# Designing a minibinder against AlpA

The target is the putative DNA-binding transcriptional regulator AlpA from Promicromonosporaceae, or possibly one domain of it.

Target sequence: MTVQSIGAQPGRTVPVLLTPEEVADMLRIPVRSLYVQRSAGRPTPPGVKIGRHLRYRLTDVEAWLDEQFGSAA

Starting binder sequence: SEEEKLKKLIKKIIKKVFKEKGLEPPSEKKIETAADVLLGLKDMPPKKQGDMLDDMADVMPKDVLAEAFKEYLKKLQ

Nothing here has been tested at the bench: every structure and every effect on binding is a model's prediction.

## 1. Binder positions 36 and 52

This mutant has glutamate in place of Asp36, which forms a salt bridge from helix 2 to the target's Arg32, and valine in place of Met52, which rests against the target's Tyr35 and Ser39 from helix 3. Could the pair weaken the interaction?

Unlikely; it is predicted to strengthen it, and the mutant becomes the reference. Glu36 keeps the bridge, Val52 only grazes methionine's partners, and the binder's Lys48 gains a backbone hydrogen bond to Ser39. A smaller side chain may let helix 3 settle closer, but either substitution could be responsible.

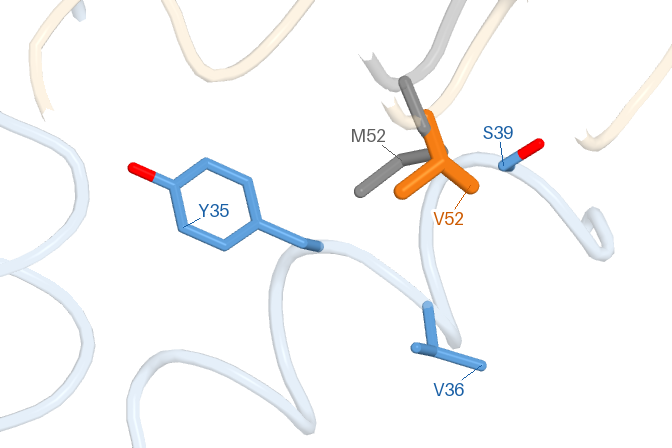
Valine in place of Met52 near the target's Tyr35, Val36 and Ser39, with the old side chain gray, the new one orange and target residues blue. Each close-up shows one of several predicted models, with close polar atoms joined by dashes; the text counts only contacts that most of the models share.

## 2. Binder position 57

Judge glutamine in place of Ala57, a loop residue lying against the target's Arg52 and His53: does predicted binding drop?

Yes, it drops, so the reference stands. Gln57 touches Arg52 but loses His53, apparently gaining nothing to make up for it.

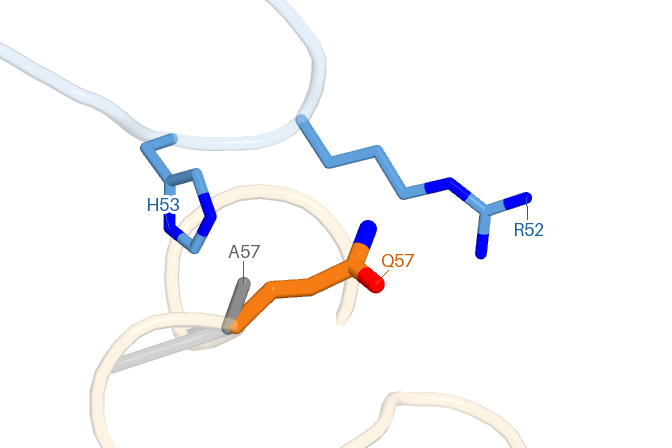
Glutamine in place of Ala57, beside the target's Arg52 and His53.

## 3. Binder positions 54 and 56

Tyrosine goes in place of Asp54, which brushes the target's Lys49 and Arg52 from helix 3, and leucine in place of Met56, a loop residue against the target's Tyr35. Any binding penalty?

Yes, a large predicted one. Tyr54 meets Lys49 and bonds to it through the backbone, and Leu56 keeps Tyr35. Despite gains elsewhere, the binder's Ala57 and Val59 lose their contacts, suggesting that one or both substitutions displace the loop.

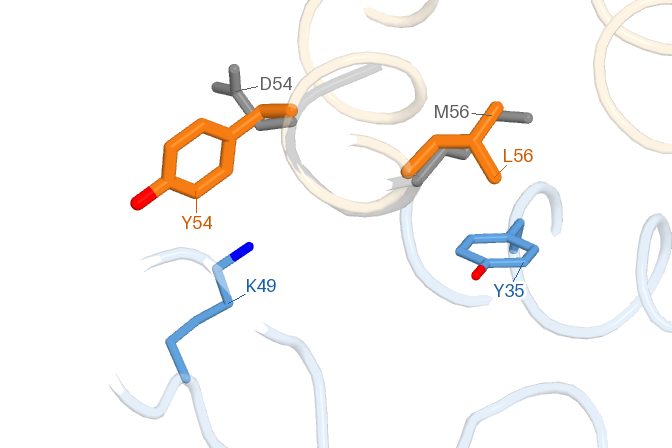
Tyrosine in place of Asp54 and leucine in place of Met56, with the target's Tyr35 and Lys49.

## 4. Binder positions 54 and 56

Now take glutamine in place of Asp54, at the edge of the target's Lys49 and Arg52, and isoleucine in place of Met56, against its Tyr35. What is the predicted effect on binding?

Negative, and strongly so. The model cannot place this mutant reliably. Losing an acid near basic residues could matter, as could exchanging flexible methionine for a branched side chain.

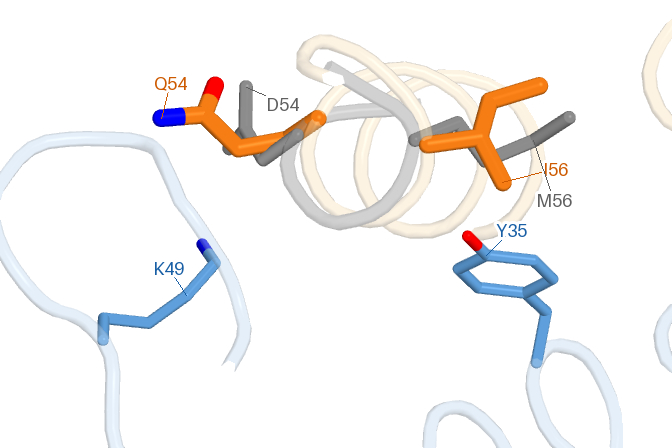
Glutamine in place of Asp54 and isoleucine in place of Met56, with the target's Tyr35 and Lys49.

## 5. Binder position 48

Lys48, in helix 3, hydrogen-bonds with the target's Ser39 through backbone atoms. Could glutamine in its place weaken the interaction?

Unlikely; it is predicted to strengthen it greatly, and this mutant becomes the reference. Gln48 hydrogen-bonds to Ser39 and nestles against both Ser39 and Ala40, while the binder's Val52 closes in on Ser39. A neutral amide plausibly fits this end of the target helix more snugly, and removes a positive charge facing an arginine-rich partner.

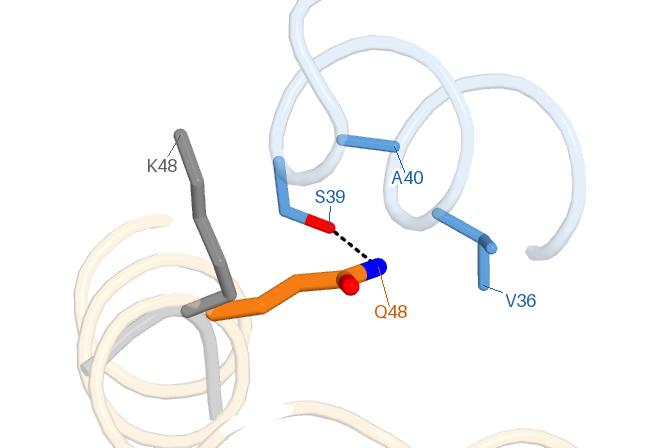
Glutamine in place of Lys48, with the target's Val36, Ser39 and Ala40.

## 6. Binder positions 55 and 57

Asp55, in helix 3, forms salt bridges with the target's Arg38 and Lys49 and touches its Tyr35 and Leu54; Ala57 meets its Arg52 and His53. Judge glutamate in place of Asp55 with aspartate in place of Ala57: does predicted binding drop?

Yes, steeply, and no dependable arrangement of the complex emerges. Adding negative charge is evidently not enough on this basic surface, though the fault could lie with either substitution.

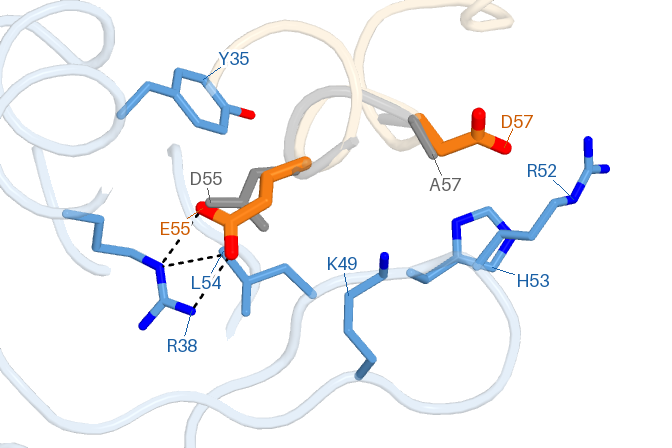
Glutamate in place of Asp55 and aspartate in place of Ala57, with the target's Tyr35, Arg38, Lys49, Arg52, His53 and Leu54.

## 7. Binder positions 54 and 55

Tryptophan goes in place of Asp54, which in this reference makes a backbone hydrogen bond to the target's Lys49, and asparagine in place of Asp55, the partner of its Arg38 and Lys49. Any binding penalty?

Yes, a heavy one is predicted, and the binder's placement becomes uncertain. Two negative charges disappear and a bulky ring arrives, any of which might unsettle this patch.

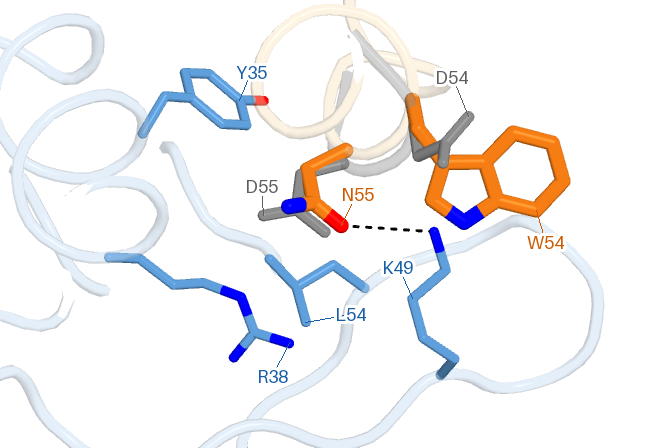
Tryptophan in place of Asp54 and asparagine in place of Asp55, with the target's Tyr35, Arg38, Lys49 and Leu54.

## 8. Binder positions 55 and 57

Consider asparagine in place of Asp55, which bridges the target's Arg38 and Lys49, with glutamate in place of Ala57, beside its Arg52 and His53. What is the expected effect on binding?

Negative, by a wide margin. Glu57 keeps alanine's partners, but Asn55 offers only a hydrogen bond to Lys49, and the binder's Gln48 loses its bond to Ser39. An amide cannot form salt bridges, which makes position 55 the likelier culprit.

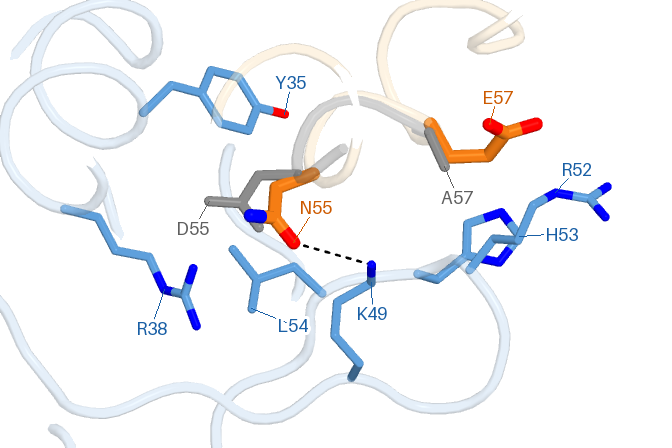
Asparagine in place of Asp55 and glutamate in place of Ala57, with the target's Tyr35, Arg38, Lys49, Arg52, His53 and Leu54.

## 9. Binder positions 48 and 57

This mutant has tyrosine in place of Gln48, which engages the target's Ser39 and Ala40, and phenylalanine in place of Ala57, next to its Arg52 and His53. Could these rings weaken the interaction?

Yes, the prediction is far weaker binding. Phe57 retains both neighbors, but Tyr48 loses Ala40 and the hydrogen bond to Ser39. The binder also trades Asp54's backbone bond to Lys49 for one from Val52 to Ser39, hinting that the added bulk shifts helix 3.

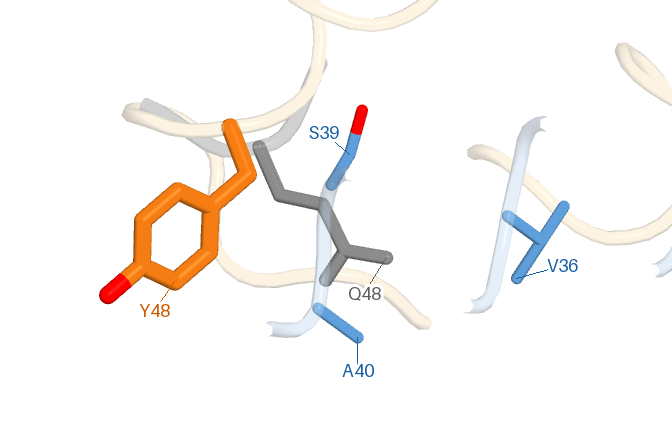
Tyrosine in place of Gln48, with the target's Val36, Ser39 and Ala40.

## 10. Binder position 55

Asp55 pairs with the target's Arg38 and Lys49 while touching its Tyr35 and Leu54. Judge glutamate in its place, this time alone: does modelled binding drop?

Yes, sharply. Glu55 keeps Arg38 and Leu54 but loses Lys49 and Tyr35, and the binder's Thr33, Val52 and Asp54 give up contacts too. The charge is unchanged, so the extra methylene probably spoils the geometry. This substitution could by itself account for the result of mutant 6.

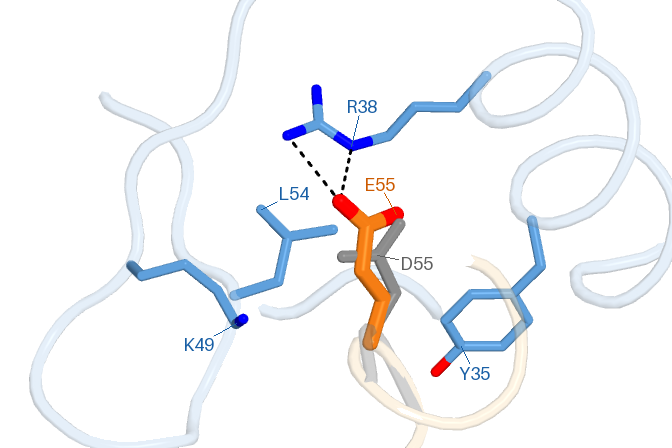
Glutamate in place of Asp55, with the target's Tyr35, Arg38, Lys49 and Leu54.

## 11. Binder positions 54 and 58

Glutamate goes in place of Asp54, backbone-bonded to the target's Lys49, and glycine in place of Asp58, a loop residue that hydrogen-bonds to its His53 and forms a salt bridge with its Arg55. Any binding penalty?

Yes, a large one in the model. Glu54 only skims Lys49 and Arg52, and Gly58 swaps aspartate's bonds for a backbone bond with Arg52. The binder's Ala57 leaves His53 and Val59 leaves Tyr35. A loosened loop is plausible, though neither substitution is tested alone.

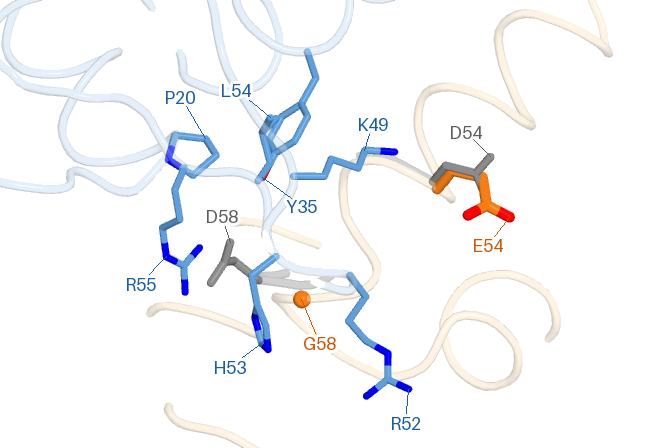
Glutamate in place of Asp54 and glycine in place of Asp58, with nearby target residues including Lys49, Arg52, His53 and Arg55.

## 12. Binder position 56

Met56 leans on the target's Tyr35. What does lysine in its place do to predicted binding?

Harm, and a great deal of it: the model finds no convincing way to seat the binder. A positive charge is probably unwelcome against this ring, on a largely basic face. The leucine and isoleucine mutants also fared badly, albeit with second substitutions, so methionine's shape may matter too.

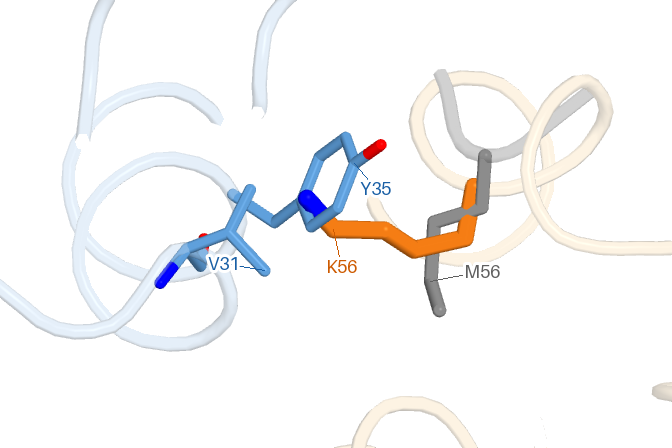
Lysine in place of Met56, laid onto the earlier design's pose, with the target's Val31 and Tyr35.

## 13. Binder positions 48 and 59

Here asparagine stands in place of Gln48, which contacts the target's Ser39 and Ala40, and phenylalanine in place of Val59, a loop residue against its Tyr35. Could they weaken the interaction?

Yes, they are expected to weaken it greatly. Asn48 still hydrogen-bonds to Ser39 but loses glutamine's close fit. Phe59 adds the target's Glu21, while the binder's Thr33, Glu36 and Val52 lose packing. The shorter amide may underfill its site, or the ring may wedge helix 2 away.

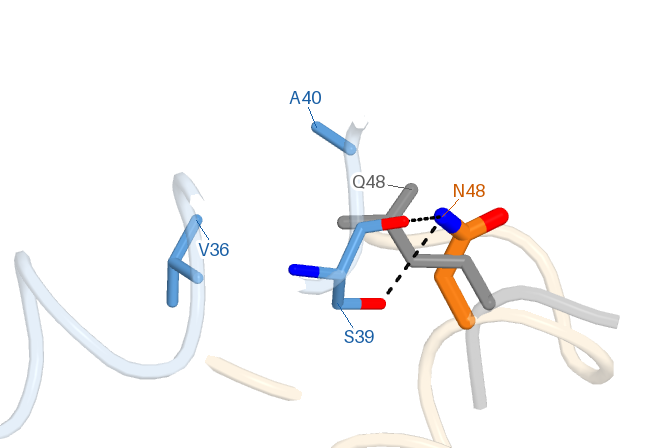
Asparagine in place of Gln48, with the target's Val36, Ser39 and Ala40.

## 14. Binder position 57

Judge glutamate alone in place of Ala57, which touches the target's Arg52 and His53: does predicted binding drop?

No, it holds about steady, and the reference keeps its alanine. Unlike glutamine, Glu57 retains both contacts, and it adds a salt bridge to Arg52, perhaps offset by the cost of shedding water. This points more firmly to Asn55 as the problem in mutant 8.

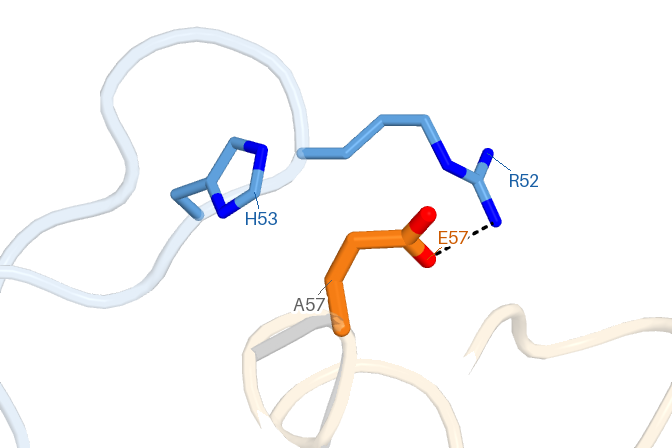
Glutamate in place of Ala57, beside the target's Arg52 and His53.

## 15. Binder position 52

Val52 sits against the target's Tyr35 and Ser39. Any binding penalty from threonine in its place?

None is predicted, and no bonus either, so valine stays. Thr52, similar in shape, trades the packing for a hydrogen bond to Ser39, seemingly an even exchange.

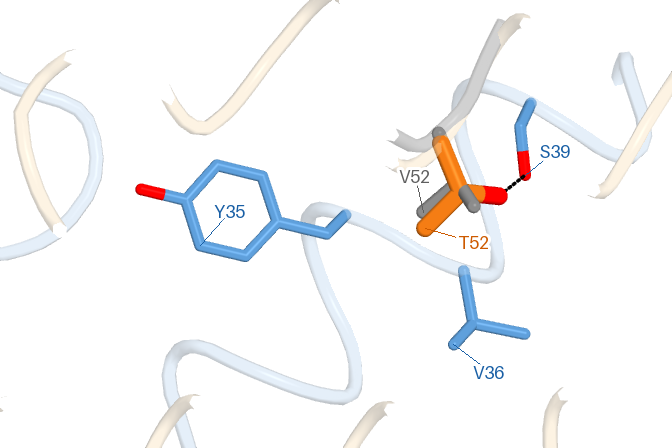
Threonine in place of Val52, with the target's Tyr35, Val36 and Ser39.

## 16. Binder positions 48 and 58

Leucine goes in place of Gln48, hydrogen-bonded to the target's Ser39, and serine in place of Asp58, bonded to its His53 and Arg55. What is the computed effect on binding?

Negative, severely so, with no trustworthy model of the complex. Leucine's side chain cannot hydrogen-bond and serine cannot form a salt bridge; either loss might explain it.

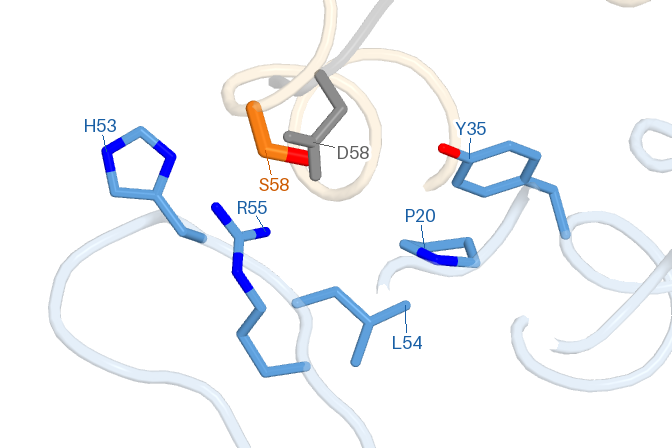
Serine in place of Asp58, with the target's Pro20, Tyr35, His53, Leu54 and Arg55.

## What AlpA wants from a binder

The best design is mutant 5, carrying Glu36, Gln48 and Val52. It is predicted to bind far better than the starting design, with a confidently modelled interface.

Final binder sequence: SEEEKLKKLIKKIIKKVFKEKGLEPPSEKKIETAAEVLLGLKDMPPKQQGDVLDDMADVMPKDVLAEAFKEYLKKLQ

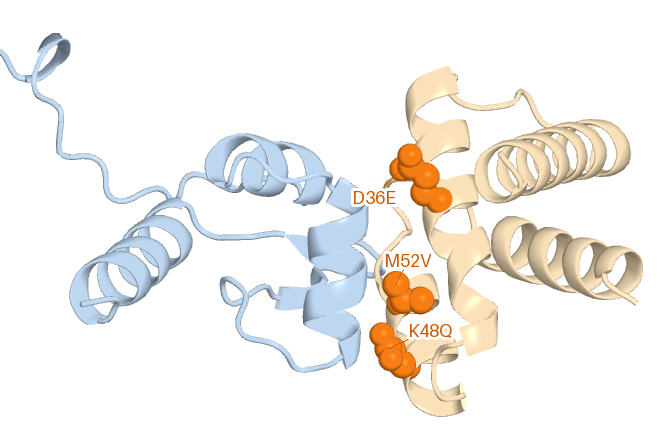
The whole final complex, with the target pale blue, the binder pale orange and side chains that differ from the start as orange spheres.

The predictions favor acids precisely placed against the target's basic residues. The clearest case is the binder's Asp55, bridging Arg38 and Lys49. Asp54 and Asp58 also look worth keeping, though each was changed only alongside another residue. On helix 2, the binder's Glu36 pairs with Arg32 and its Lys29 with Glu21.

Around the target's Tyr35, the predictions favor uncharged side chains: methionine at binder position 56, valine at 59, and valine or threonine at 52. Glutamine at 48 best suits the target's Ser39 and Ala40, while alanine or glutamate at 57 keeps contact with its Arg52 and His53.

They argue against lysine at binder positions 48 and 56, glutamine at 57, and lengthening or neutralizing Asp55. Every mutant that added an aromatic ring also fared far worse, although always with a second substitution present.